# Side-chain swaps in a nanobody directed at a Streptomyces cold-shock protein

The target was a cold-shock protein from Streptomyces, or possibly one domain of it: MSQRRSGTVQAVSEGRKEAVIRADEDGADVLAAYAELSGSDGDRPTMRVGERVTYTREEQPRGPVARDIRAAV

The starting nanobody (VHH), numbered sequentially along the chain, was: QVQLQESGGGLVQAGGSLRLSCAASGTISRIFRSGWYRQAPGKERELVAGIGRFGGTYYADSVKGRFTISRDNAKNTVYLQMNSLKPEDTAVYYCAVFLRTDGDSLSLDEYWGQGTQVTVSS

Here is the predicted structure of the unmutated complex.
Amino acid sequence: MSQRRSGTVQAVSEGRKEAVIRADEDGADVLAAYAELSGSDGDRPTMRVGERVTYTREEQPRGPVARDIRAAV
Amino acid sequence: QVQLQESGGGLVQAGGSLRLSCAASGTISRIFRSGWYRQAPGKERELVAGIGRFGGTYYADSVKGRFTISRDNAKNTVYLQMNSLKPEDTAVYYCAVFLRTDGDSLSLDEYWGQGTQVTVSS
Repeated sequence: MSQRRSGTVQAVSEGRKEAVIRADEDGADVLAAYAELSGSDGDRPTMRVGERVTYTREEQPRGPVARDIRAAV
Repeated sequence: QVQLQESGGGLVQAGGSLRLSCAASGTISRIFRSGWYRQAPGKERELVAGIGRFGGTYYADSVKGRFTISRDNAKNTVYLQMNSLKPEDTAVYYCAVFLRTDGDSLSLDEYWGQGTQVTVSS
């Protein structure tokens, strides 16, 4: 099982349908595509700067990306 | 569109330090990520350290605590401070930058330096 991580939405680009999450564990900028947003209206992230989220982290050659992104409860 | 000038490589004894520099010019305002990569003979190129547009850094496990990536925005230069060097750090080190494209949100154009040799003797 991939370990869930926590972070804060640092930046959002609506036109590119992406965001950047600042990771709690190491301070990394983690790339977050809107296609990876999960949950229904109650727990789906709004993707505003400052929102707290949880996600799984995948290390890719071009840097870390977030998967299965949810609002923190 | 982006030109990268690497410097700072060389020969150093184990336990020593080196500082690599990567100066970027051209269409640099679109750089989304910058990073240092390395490739030893017979091995795949691997990420060493990266820095995102908003300052967040990430490292390969093998270099955490020993290497530090930083950026000087006034000089458009990314640095890799390498401390406590080991023979297994011997590799060609490449600077890379990644720019956002007009495609999907994870599509990035990439630009690479020519590489600089780091050799750590025991």

All structures and binding outcomes here are in silico predictions, not measurements.

1. Applied to the starting design, F32Y/R100P was predicted to favor binding, and the variant became the incumbent. In CDR1, F32 had packed against target V20 and L31, whereas Y32 hydrogen-bonded to target R16 and E18. In CDR3, R100 had formed a salt bridge with E18 but lay close to the like charge of R16, which P100 only grazed. The new hydroxyl and the relief of repulsion may both have helped, but neither swap was tested alone.

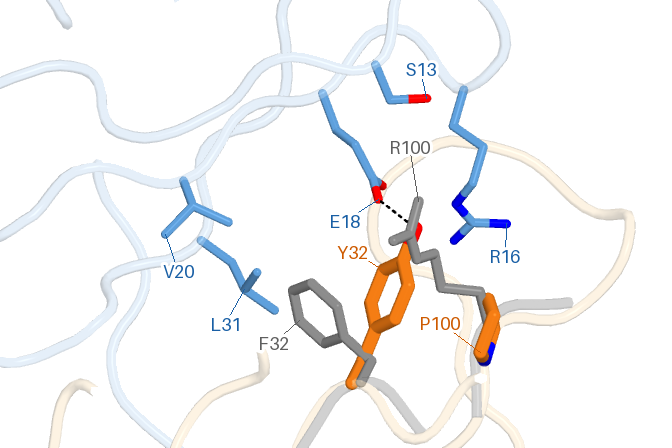
F32Y/R100P near target R16, E18, V20 and L31, with old side chains in gray, new ones in orange and target residues in blue. Throughout, dashed lines are the polar contacts of just the one model drawn; a bond that most other predictions lack is treated as absent in the text.

2. F98V appeared in the model to impair binding severely. The CDR3 phenylalanine had rested against R62 in a target loop, and with valine no reliable complex was obtained. A short, branched side chain probably could not replace the broad face that a ring offers an arginine.

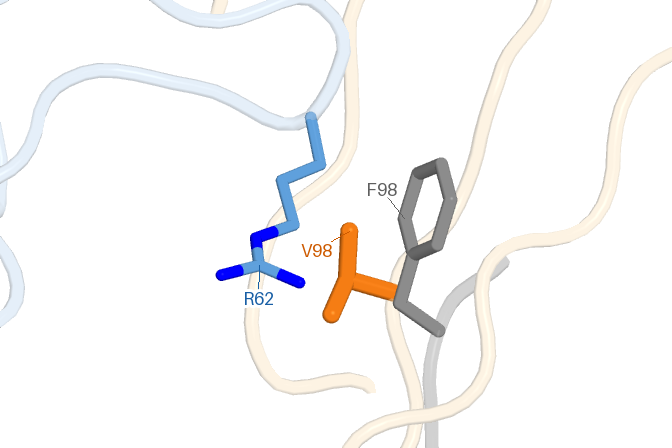
F98V beside target R62.

3. F54Q was evaluated, and the prediction was strongly unfavorable. F54, in CDR2, had covered the target strand residues Q10, A11 and V20 while its backbone hydrogen-bonded to target R22 and D29. The glutamine variant found no credible binding mode, suggesting that a flexible, polar side chain suited this largely nonpolar patch poorly.

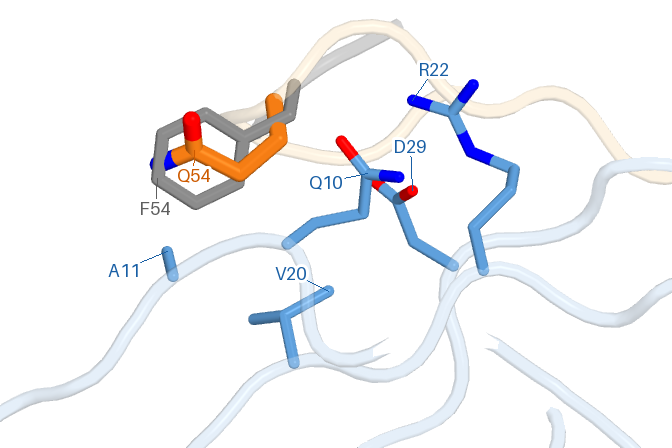
F54Q with target Q10, A11, V20, R22 and D29.

4. The R33W variant brought neither gain nor loss in predicted binding and was not retained. R33, in CDR1, had hydrogen-bonded to the target backbone at D29 and R62 to P64. Tryptophan gave up those bonds but packed along R62, G63 and P64, and the binder's L106 and L108 made new contacts with R62. Packing apparently compensated for the lost polar contacts.

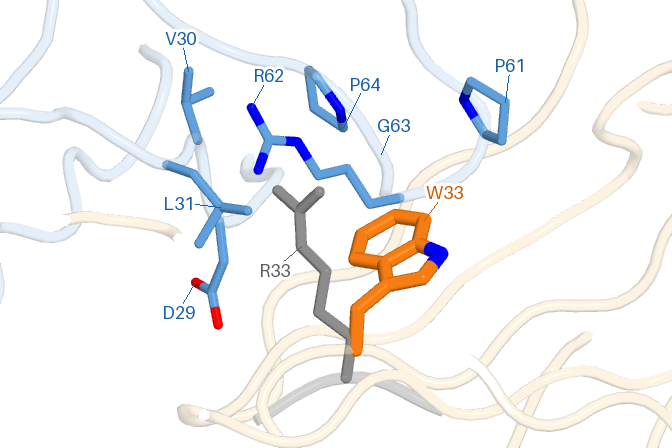
R33W with target D29, L31 and P61 to P64.

5. Applied to the incumbent, P100Q/D104H was predicted to disfavor binding strongly. Both CDR3 positions had only brushed target R16. Q100 packed against it and hydrogen-bonded to target E18, while H104 made no lasting contact. The binder's Y32, however, lost its hydrogen bonds to R16 and E18, which may have outweighed the new contacts. Removing an acid near R16 could also have contributed.

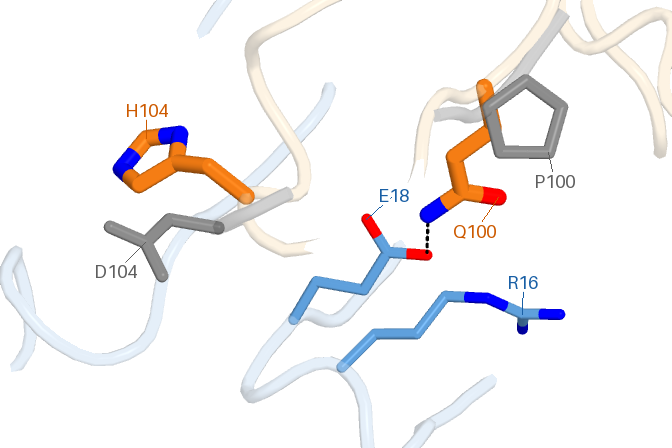
P100Q/D104H near target R16 and E18.

6. G103F/L106R appeared to impair modelled binding greatly. Within CDR3, G103 had lain at the edge of target R16, and L106 had packed on target E18, L31 and A33. The variant could not be placed with confidence. Either a charge on that partly hydrophobic surface or a bulky ring in place of a flexible glycine might have been responsible.

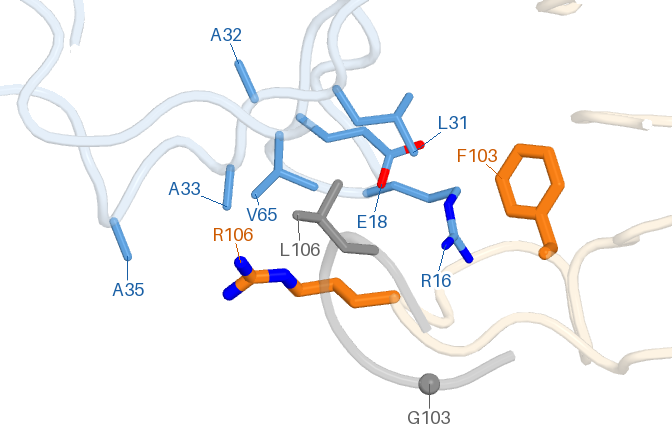
G103F/L106R laid onto the earlier design's pose, with target R16, E18, L31 and A33.

7. R30L/F98L was assessed next, and the computed verdict was strongly unfavorable, with no dependable complex. R30, in CDR1, had made no stable contact with the target, whereas F98 had packed on target R62. The result agreed with F98V in suggesting a need for the ring, although an indirect effect of R30L could not be excluded.

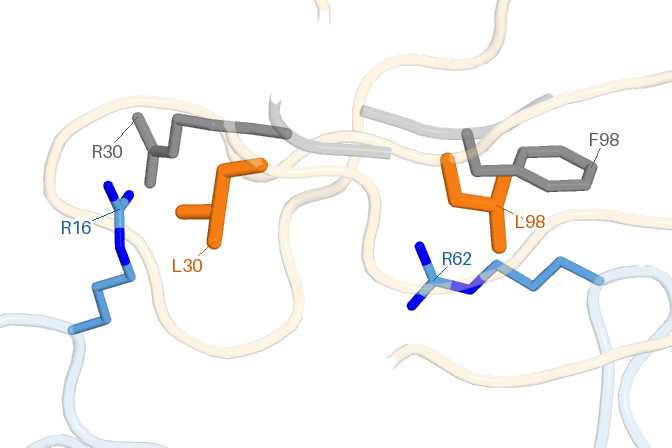
R30L/F98L with target R16 and R62.

8. The F54D/E110D variant was dropped, as it was predicted to bind far worse and had no convincing pose. Aspartate replaced the ring over target Q10, A11 and V20 with a small, charged group. In CDR3, E110D shortened the acid that had formed a salt bridge with target R62. Given F54Q, the first swap might have sufficed to explain the loss.

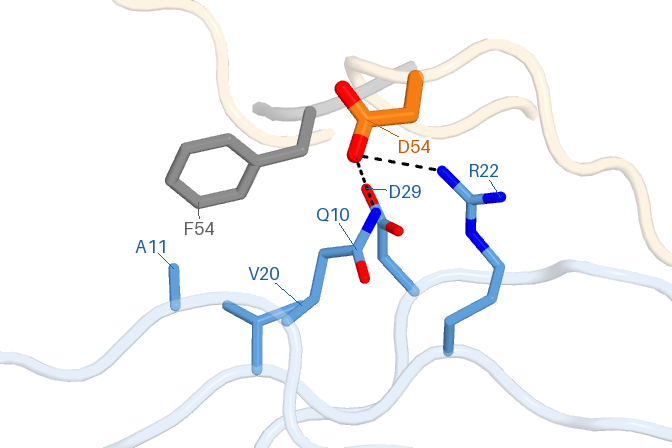
F54D with target Q10, A11, V20, R22 and D29.

9. Introduced into the incumbent, Y32P/L106F strongly disfavored predicted binding. Proline, which has no hydroxyl and constrains the backbone, kept none of the tyrosine's contacts with target R16 and E18. F106 still packed on target L31 and A33 and reached A32, but lost the leucine's hold on E18. Both swaps thus withdrew from E18, a plausible shared cause.

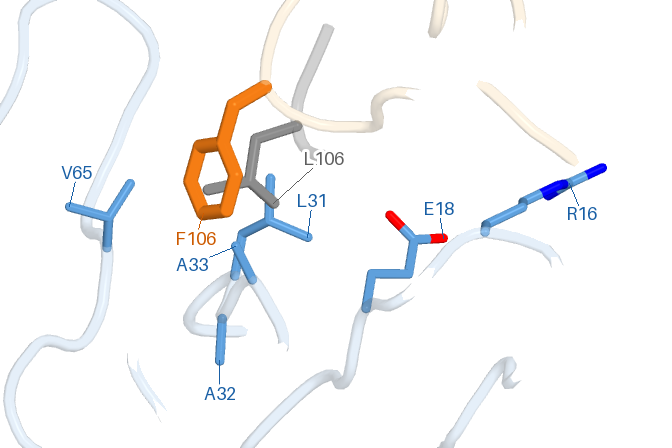
L106F with target E18, L31, A32 and A33.

10. P100W/E110D appeared to weaken predicted binding sharply, and no trustworthy complex emerged. Tryptophan may have crowded target R16, which proline had scarcely met, or the shorter acid may have fallen short of target R62. As in variant 8, the effect of E110D could not be separated from that of its partner.

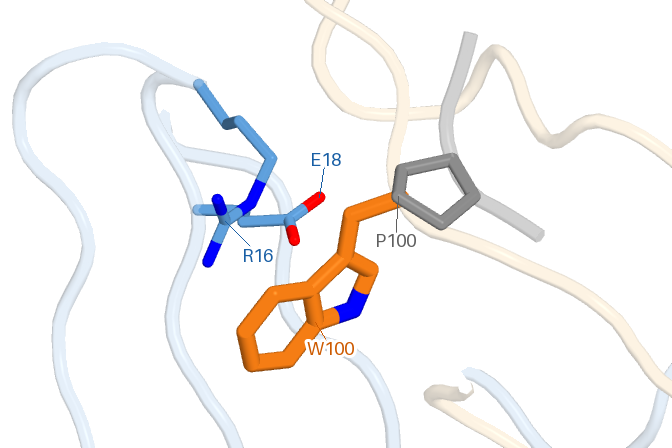
P100W near target R16 and E18.

11. For R30L/R33I, the prediction was strongly unfavorable, and the binding mode was left unresolved. R30 had no persistent target contact to lose, but R33 had bonded to the backbone of the target's R62 to P64 segment. Isoleucine could supply neither those bonds nor the flat surface of tryptophan, though R30L again confounded the reading.

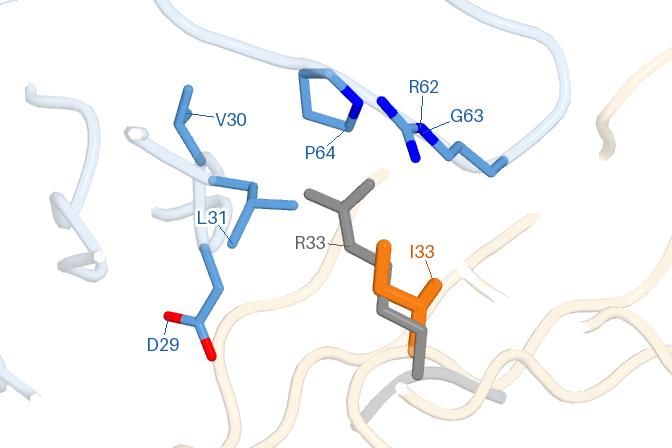
R33I with target D29, L31 and R62 to P64.

12. The G52A/Y58F variant was discarded, being predicted to bind much worse, with no well-defined pose. In CDR2, G52 had just reached target D29, and Y58 had packed on target A28, G63 and P64. Adding a methyl group and removing a hydroxyl were small changes, and the contacts did not explain so large a loss. Tight space near D29 was one possibility.

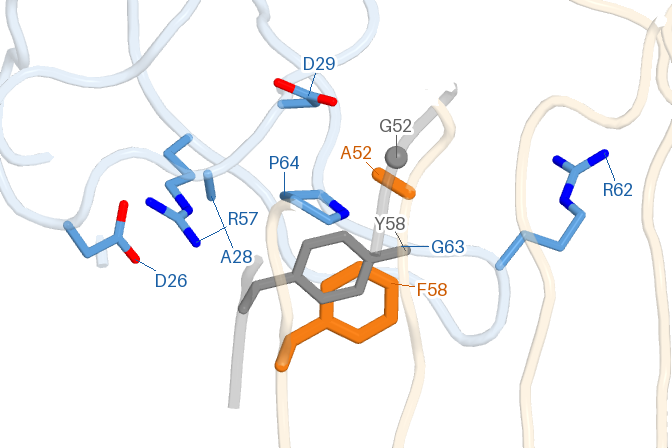
G52A/Y58F with target A28, D29, G63 and P64.

13. Applied to the incumbent, R33F/S105P was computed to disfavor binding heavily. F33 packed on target R62 and G63 in place of the arginine's hydrogen bonds. In CDR3, S105 had bonded to the target backbone at R16 and K17, whereas proline, unable to donate a hydrogen bond, merely packed on target E18. The binder's Y32 also lost its bonds to R16 and E18, so polar contacts were stripped from both regions.

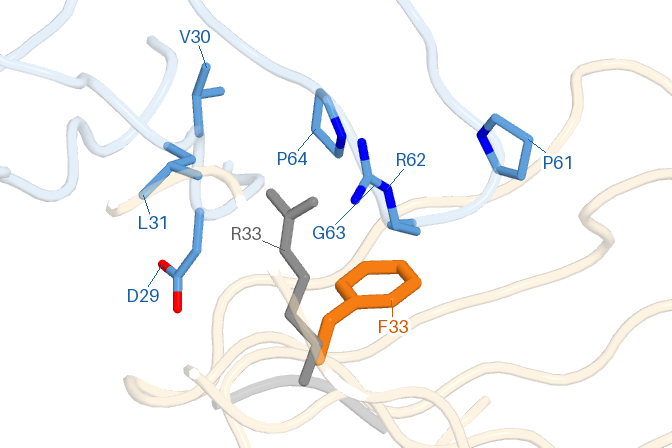
R33F with target D29, L31 and P61 to P64.

14. F54M/G56A appeared to impair binding severely in the model, leaving no reliable pose. Methionine kept a nonpolar side chain for target Q10, A11 and V20 but lacked the ring. Alanine may have strained CDR2 at G56, whose backbone had bonded to target D29. Either swap could have caused the loss.

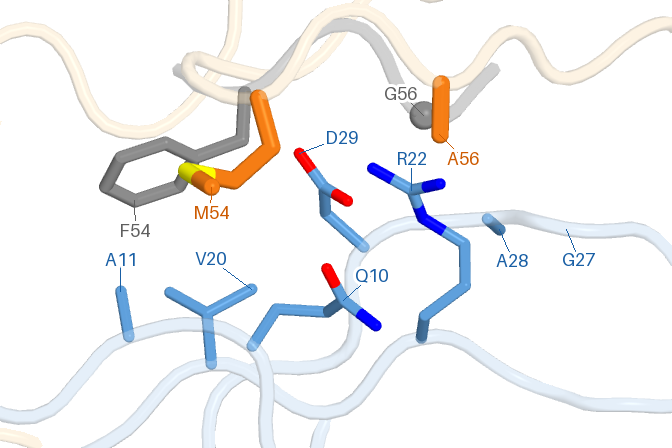
F54M/G56A with target Q10, A11, V20, R22 and D29.

15. R33F was evaluated alone, and the prediction was favorable, making this variant the incumbent. The ring again exchanged the arginine's hydrogen bonds for packing on target R62 and G63, but Y32 now kept its bonds. The binder's F98 gained contact with target P61 and its L106 with target A32, while Y58 shifted toward target E59. An aromatic face seemed to suit this loop, though the contacts did not show why phenylalanine outdid tryptophan. The comparison also implicated S105P in the loss seen in variant 13.

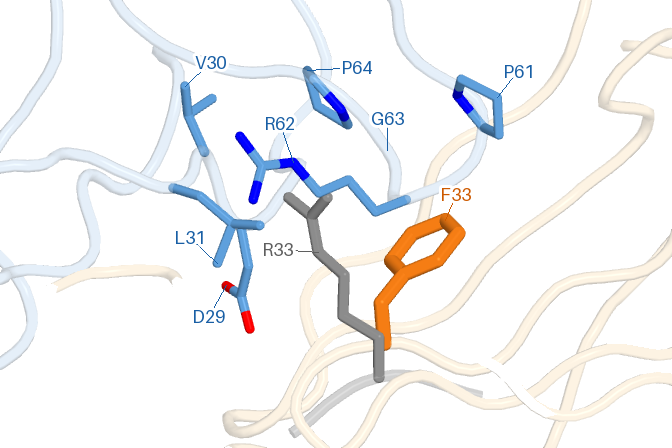
R33F with target D29, L31 and P61 to P64.

16. The R53Y/S105L variant was set aside, since it was expected to bind far worse and yielded no credible complex. R53, in CDR2, had bonded to target D29 through its backbone, so the contacts offered no clear objection to tyrosine. Leucine removed the S105 hydroxyl that had bonded to the backbone of target K17. Together with S105P, this suggested a preference for a small hydrogen-bond donor there.

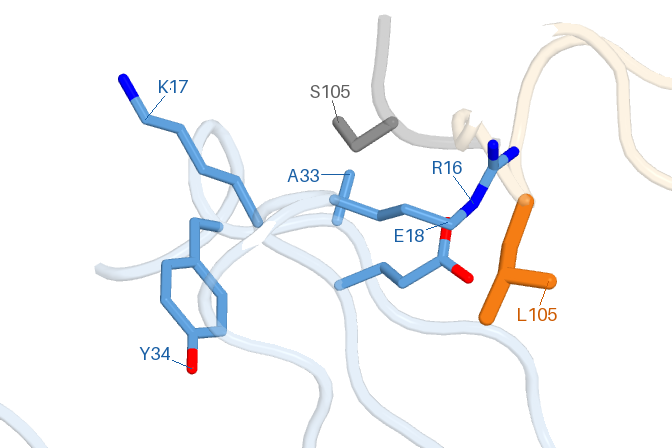
S105L laid onto the earlier design's pose, with target R16, K17, E18 and A33.

17. Applied alone to the incumbent, P100Q was predicted to disfavor binding, though less severely than the pair in variant 5. Glutamine again packed on target R16 and bonded to target E18. Meanwhile, the binder's Y32 lost its hydrogen bond to R16, S105 its bond to target K17, and L106 its backbone bond to E18. Proline may therefore have served by holding CDR3 in shape and leaving room for its neighbors.

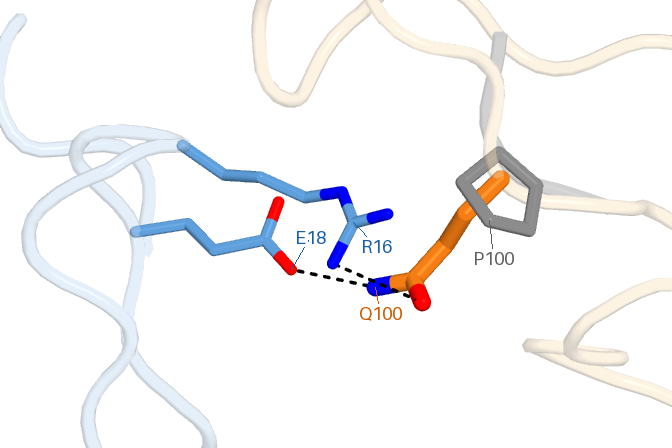
P100Q near target R16 and E18.

18. P100K/G103E appeared to impair predicted binding greatly, and the variant could not be positioned reliably. Both original residues had been in only marginal contact with target R16. Lysine restored a positive charge near that arginine, while glutamate, though complementary in charge, removed a glycine the loop may have needed. Their effects were not separated.

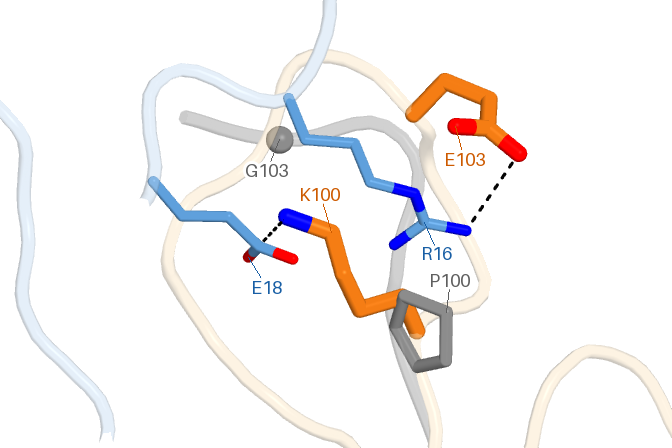
P100K/G103E near target R16 and E18.

The best design overall was variant 15, carrying F32Y/R33F/R100P. It was predicted to bind far better than the starting nanobody, with moderate confidence in its modelled interface.

Its sequence was: QVQLQESGGGLVQAGGSLRLSCAASGTISRIYFSGWYRQAPGKERELVAGIGRFGGTYYADSVKGRFTISRDNAKNTVYLQMNSLKPEDTAVYYCAVFLPTDGDSLSLDEYWGQGTQVTVSS

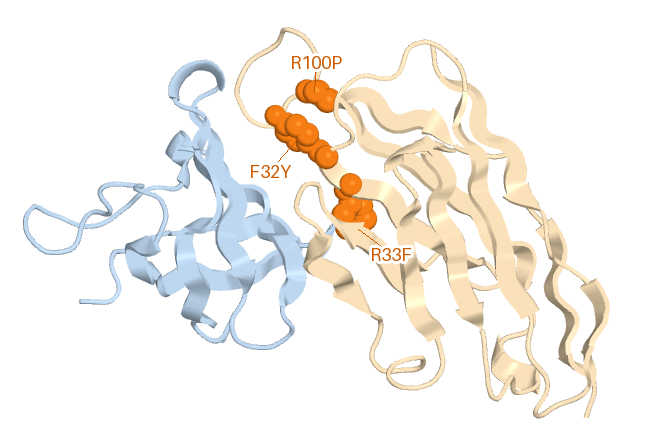
The final complex, with the target in pale blue, the binder in pale orange and side chains that differ from the start as orange spheres.

Taken together, the predictions favored aromatic rings on the target's exposed loop and strands: phenylalanine at binder positions 33 and 98 against the P61 to G63 loop, and at 54 over Q10, A11 and V20. The binder's Y37 and Y58 flanked that loop, and its CDR2 backbone bonded to target D29. Around target R16, K17 and E18, the favored arrangement combined hydrogen-bonding Y32 and S105 with a compact proline at 100, while L106 covered target L31 to A33.

The predictions argued against valine at 98 and glutamine at 54 or 100, the last because its new contacts came at the expense of existing ones. On the weaker evidence of paired swaps, they also discouraged other nonaromatic residues at 54 and 98, isoleucine at 33, bulk or positive charge at 100, enlarging G52, G56 or G103, and replacing Y32, S105 or L106.